# Mutating a nanobody against glutathione S-transferase

The target was a bacterial glutathione S-transferase: MKLYYAPGACSLADQIALFEAGMTFESVRVDIHTKRTASGGDFREINPKGYVPALVLDDGEIITENIAVLDWIAEQYPPLRPGGPLGRTRLIEMLAFVSTEIHHAYKPLWHGGGELEKQKARERVSDLLRFAAGQMQGDFLFGDRISSADCYLFVMLRWTGRFDIVVPETMERFYRRMEALPSVQAALAIEGLAQAA

The starting nanobody, numbered sequentially rather than by an antibody scheme, was: EVQLVESGGGLVQTGGSLRLSCTASGSISDFIFMGWYRQVPGTQYELVAGILSDGNTIYEDSVKGRFTISRDNAKNTLYLQMNSLKPEDTGMYYCAGFDRKIGKSSWGQGTQVTVSS

All structures and binding outcomes described here were computed, and none was measured.

## Round 1: G97I

The first mutation placed isoleucine at G97 in the binder's CDR3, where glycine had only grazed the target's P182. The calculation disfavored it, and the starting sequence remained the working design. No reliable bound structure emerged. A branched side chain may have been hard to fit where there had been only a hydrogen atom.

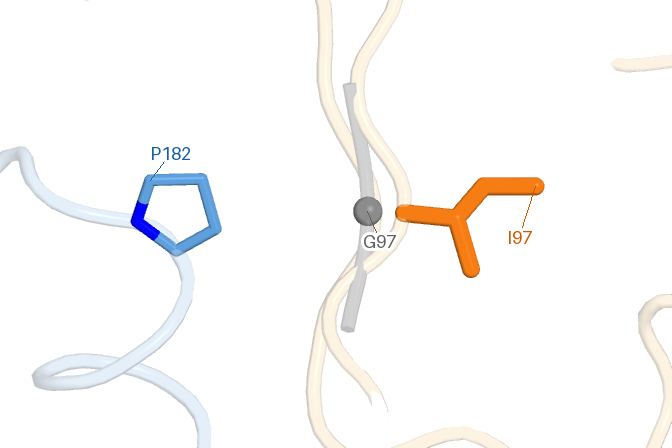
G97I is overlaid on the earlier design's pose near target P182, with the old residue in gray, the new in orange and the target in blue. In every panel, a dashed line is a polar contact in that particular model; some don't hold up in repeat predictions, and the text doesn't count them.

## Round 2: L52F

L52 in CDR2, which rested against A189 on a target helix, became phenylalanine. This variant was expected to be a weaker binder and was dropped. Its placement on the target was uncertain, but a rigid aromatic ring was plausibly too large for the space beside that alanine.

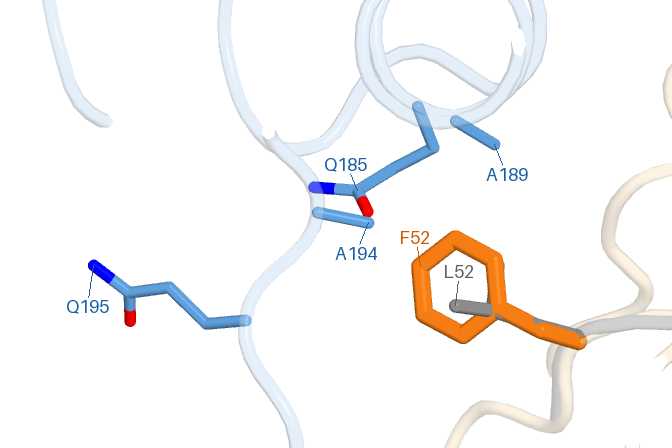
L52F is superimposed on the earlier pose beside target Q185, A189, A194 and Q195.

## Round 3: S105Y

Tyrosine replaced S105, a CDR3 residue in contact with the target's P182. The mutation was disfavored by the calculation, so serine stayed. No dependable complex was predicted. The binder's F33, Y37, F98 and W107 also gathered around that proline, perhaps leaving no room for another ring.

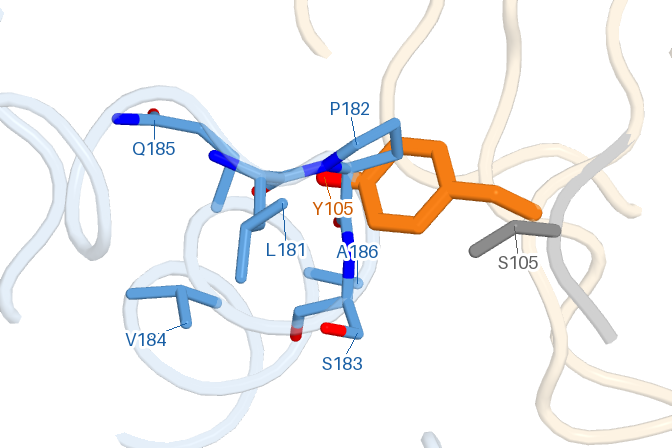
S105Y is laid onto the earlier pose alongside target residues L181 through A186.

## Round 4: I32V

In CDR1, I32 lay against the target's A186 and I190, and the mutation to valine shortened it by one carbon. Predicted binding was essentially unchanged, and the working design kept isoleucine. Valine reached the same two residues, suggesting that either branched hydrophobic side chain could cover this nonpolar patch.

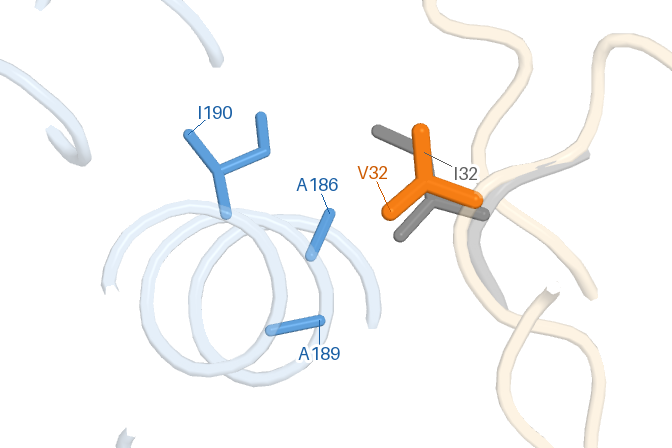
I32V is shown with target A186, A189 and I190.

## Round 5: I58F

I58 in CDR2, which only brushed the target's Q185, Q195 and A197, was changed to phenylalanine. The calculation showed no real preference, and the mutation was not carried forward. The ring did settle against target Q185, but the closer contact brought no evident gain in this sequence.

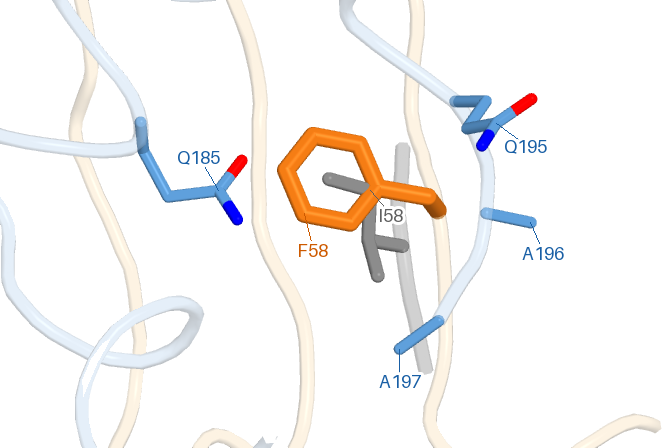
I58F appears beside target Q185, Q195, A196 and A197.

## Round 6: G97K

The binder's G97, at the fringe of target P182, was next replaced with lysine. A weaker binder was expected, and glycine was retained. The variant could not be placed with confidence. Since a flexible, charged residue fared like the hydrophobic isoleucine, the likely constraint was limited space or a backbone shape suited to glycine.

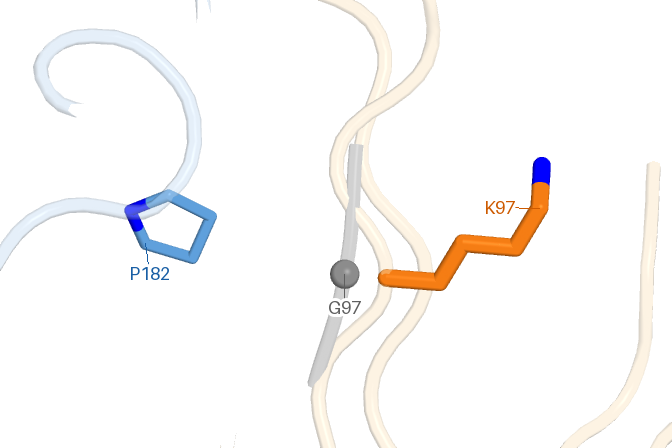
G97K is overlaid on the earlier pose near target P182.

## Round 7: S105H

Histidine was substituted for the binder's S105, which sat against target P182. The calculation disfavored the change, leaving the working design as it was. No trustworthy binding arrangement was found. Although smaller than tyrosine, histidine may still have been too bulky for the serine's place.

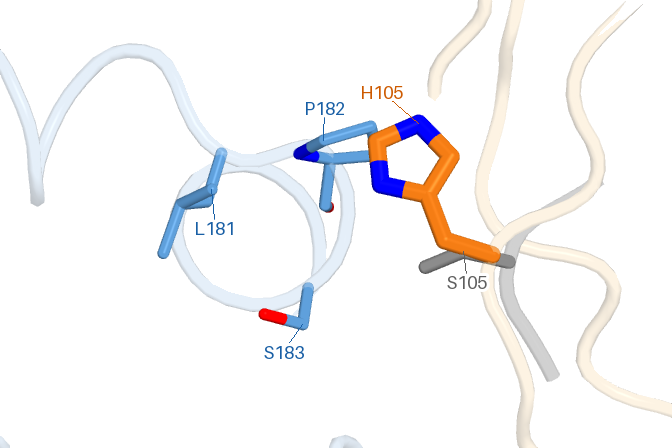
S105H is superimposed on the earlier pose with target L181, P182 and S183.

## Round 8: F33S

F33 in CDR1, whose ring lay against the target's P182 and Q185, was reduced to serine. The result was expected to be a weaker binder and was set aside. Its contacts could not be assigned reliably. Aromatic rings pack well against proline, and a small polar side chain probably left that surface uncovered.

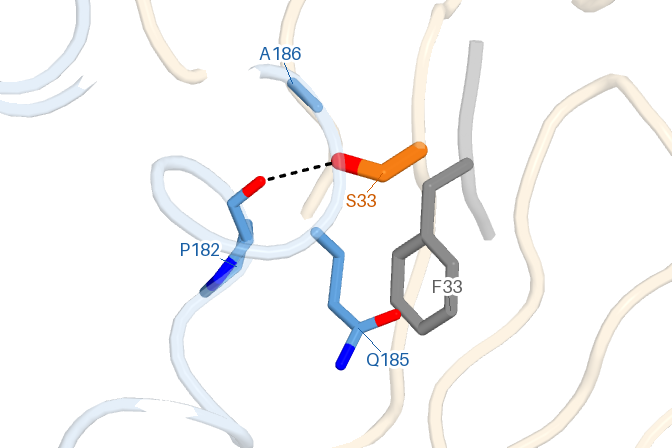
F33S is shown with target P182, Q185 and A186.

## Round 9: F33H

Histidine offered a different ring in place of the binder's F33, against target P182 and Q185. It too was disfavored by the calculation, and phenylalanine stayed. The bound structure was again uncertain. A ring alone seemed insufficient, which pointed to the size and hydrophobicity of phenylalanine.

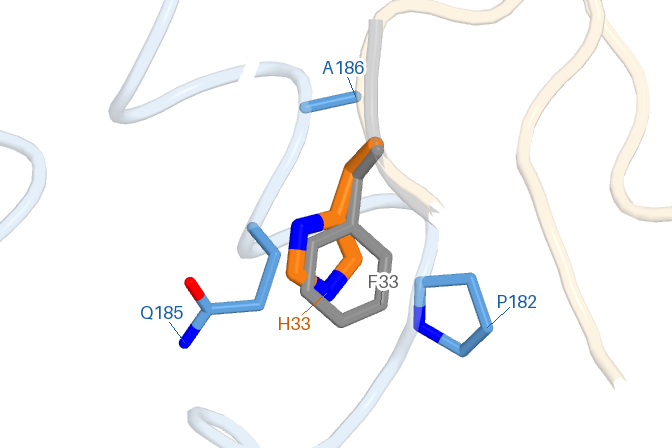
F33H is laid onto the earlier pose beside target P182, Q185 and A186.

## Round 10: S105I

The binder's S105, next to target P182, was mutated to isoleucine. The calculation favored the working design over this variant, for which it found no convincing complex. Tyrosine, histidine and isoleucine differ in chemistry but are all larger than serine, so crowding was the simplest shared explanation.

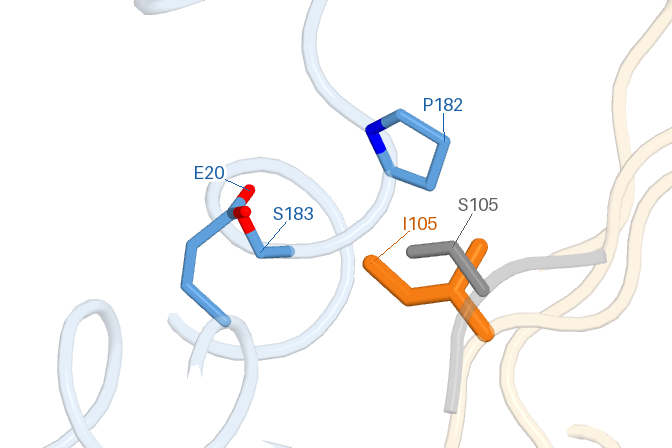
S105I appears with target E20, P182 and S183.

## Round 11: G103Q

Glutamine replaced G103 in CDR3, which had made only glancing contact with the target's F19 and G22. This variant was expected to be a stronger binder and became the working design. Q103 packed against target F19, G22 and M23, where a helix gives way to a loop. Its long side chain probably filled space that glycine had left open, while offering a polar end suited to exposed loop backbone.

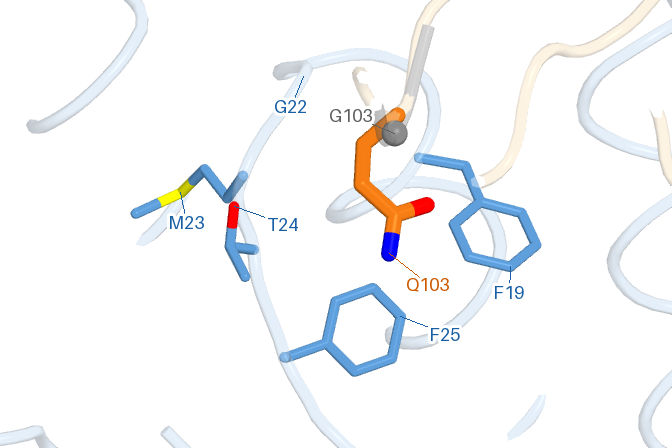
G103Q is shown with target F19, G22, M23, T24 and F25.

## Round 12: I32P

With G103Q in place, proline was introduced at the binder's I32, which contacted target A186 and I190. The calculation strongly disfavored it, and isoleucine was kept. No reliable pose was obtained. Valine had been tolerated here, so the likely cause was less the smaller size than proline's restriction of the CDR1 backbone.

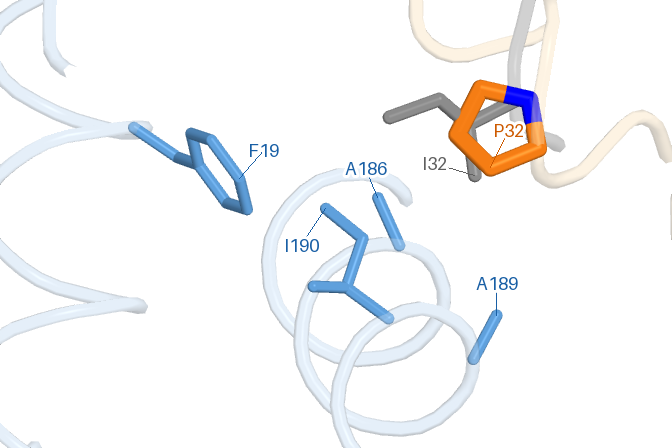
I32P is drawn with target F19, A186, A189 and I190.

## Round 13: I58F

Phenylalanine was tried again at the binder's I58, which now lightly touched target Q185, A194 and A197. This time a much stronger binder was expected, and the working design became I58F/G103Q. The ring lay against both Q185 on the target helix and Q195 in its terminal loop, and its broad face may have bridged the two.

The same mutation had been neutral before G103Q, so its predicted value depended on the surrounding sequence. The contacts did not reveal how the two positions were coupled.

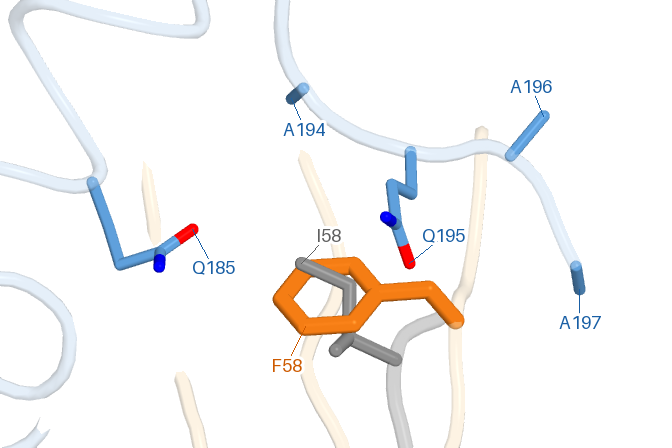
I58F is shown among target Q185, A194, Q195, A196 and A197.

## Round 14: L52I

The binder's L52, resting on target A189, was exchanged for its isomer isoleucine. The mutation was favored by the calculation and joined the working design. I52 kept the contact with A189 and added target A194. Moving the branch nearer the backbone apparently suited these small alanines, without the bulk that phenylalanine had brought.

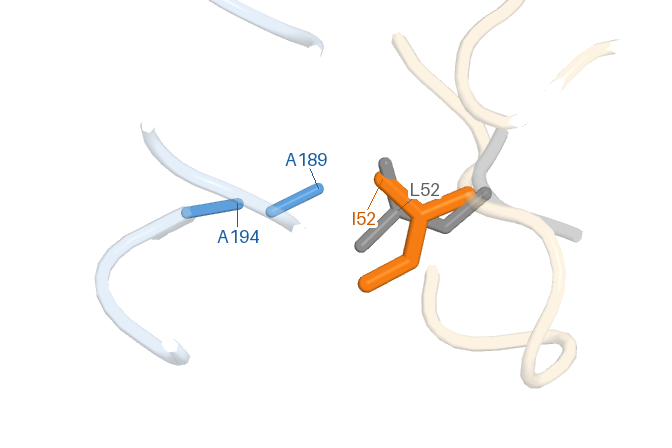
L52I appears with target A189 and A194.

## Round 15: F98E

Glutamate replaced F98, a CDR3 residue nestled against the target's F19, P182, S183 and A186. The variant was expected to be a far weaker binder and was discarded. It had no well-defined position on the target. The mutation probably both removed central aromatic packing and forced a negative charge into a largely nonpolar site.

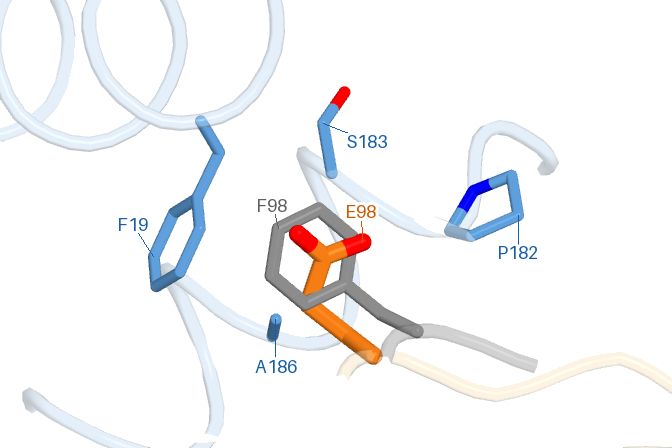
F98E is shown with target F19, P182, S183 and A186.

## Round 16: S29T

S29 in CDR1, which had no consistent contact with the target, became threonine. The calculation was essentially indifferent, and serine remained. Threonine found no steady partner either, so its extra methyl group presumably lay outside the interface.

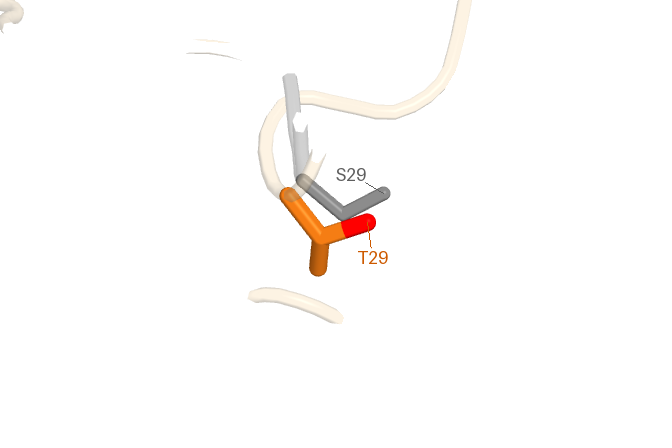
S29T is shown with no target residue near enough to be drawn.

## Round 17: F58Y

The binder's F58 by now lay against target Q185, Q195 and A196, and mutation to tyrosine added a hydroxyl to its ring. The change was disfavored by the calculation, so phenylalanine was retained. Y58 only skimmed target Q195 and A197.

Elsewhere, the binder gained packing from Q44 to target R177 and from Y59 to target A197, along with a backbone-to-backbone hydrogen bond from T57 to that same alanine. The hydroxyl may have displaced the ring, at a cost these new contacts did not repay.

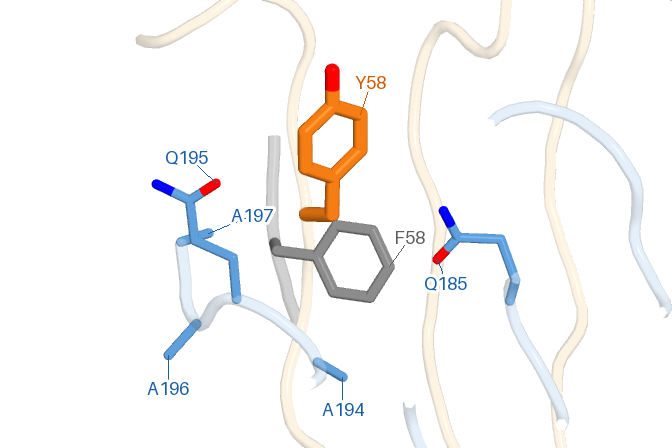
F58Y is drawn with target Q185, A194, Q195, A196 and A197.

## Round 18: F33S

Serine was tested again at the binder's F33, which still contacted target P182 and Q185. A much weaker binder was expected, and the working design stood. Once more no credible complex emerged, suggesting that the gains at other positions had not made this ring dispensable.

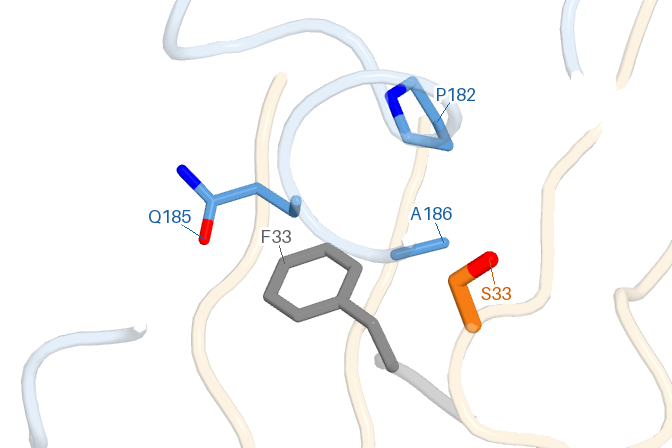
F33S appears beside target P182, Q185 and A186.

## The final design: L52I/I58F/G103Q

The best design overall carried L52I/I58F/G103Q. Its interface was predicted with confidence, and it was expected to be a much stronger binder than the starting nanobody.

Its sequence was: EVQLVESGGGLVQTGGSLRLSCTASGSISDFIFMGWYRQVPGTQYELVAGIISDGNTFYEDSVKGRFTISRDNAKNTLYLQMNSLKPEDTGMYYCAGFDRKIQKSSWGQGTQVTVSS

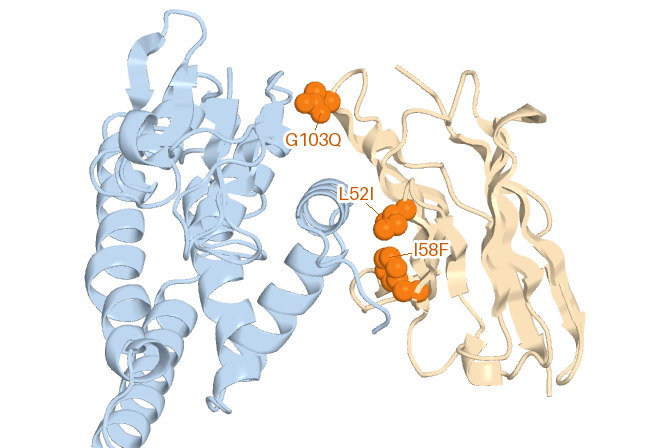
The whole final complex is shown with the target in pale blue, the binder in pale orange and the side chains that differ from the start as orange spheres.

## What the target wants from a binder

The predictions favored a close, mostly hydrophobic fit along the target helix from P182 to I190. The binder's F33 and F98 supplied aromatic faces around target P182, while isoleucine or valine at binder position 32 covered target A186 and I190. Framework residues also took part, though none was mutated. W107 met target P182, L47 met target Q185, Y37 hydrogen-bonded to the backbone of target A180, and Q44 hydrogen-bonded to the target's R177 and the backbone of its R173.

The predicted gains came on either side of this core. In CDR2, the calculation favored isoleucine at 52, against target A189 and A194. Once Q103 was present, it also favored phenylalanine at 58, against target Q185, Q195 and A196. In CDR3 it favored glutamine at 103, which in the final complex touched target F19 and G22 and hydrogen-bonded to the backbone of target M23, with the binder's R100 also resting on F19.

The binder changes to avoid, according to the predictions, were added bulk at G97 or S105, proline at 32, phenylalanine at 52, tyrosine at 58, and smaller, more polar replacements for F33 or F98.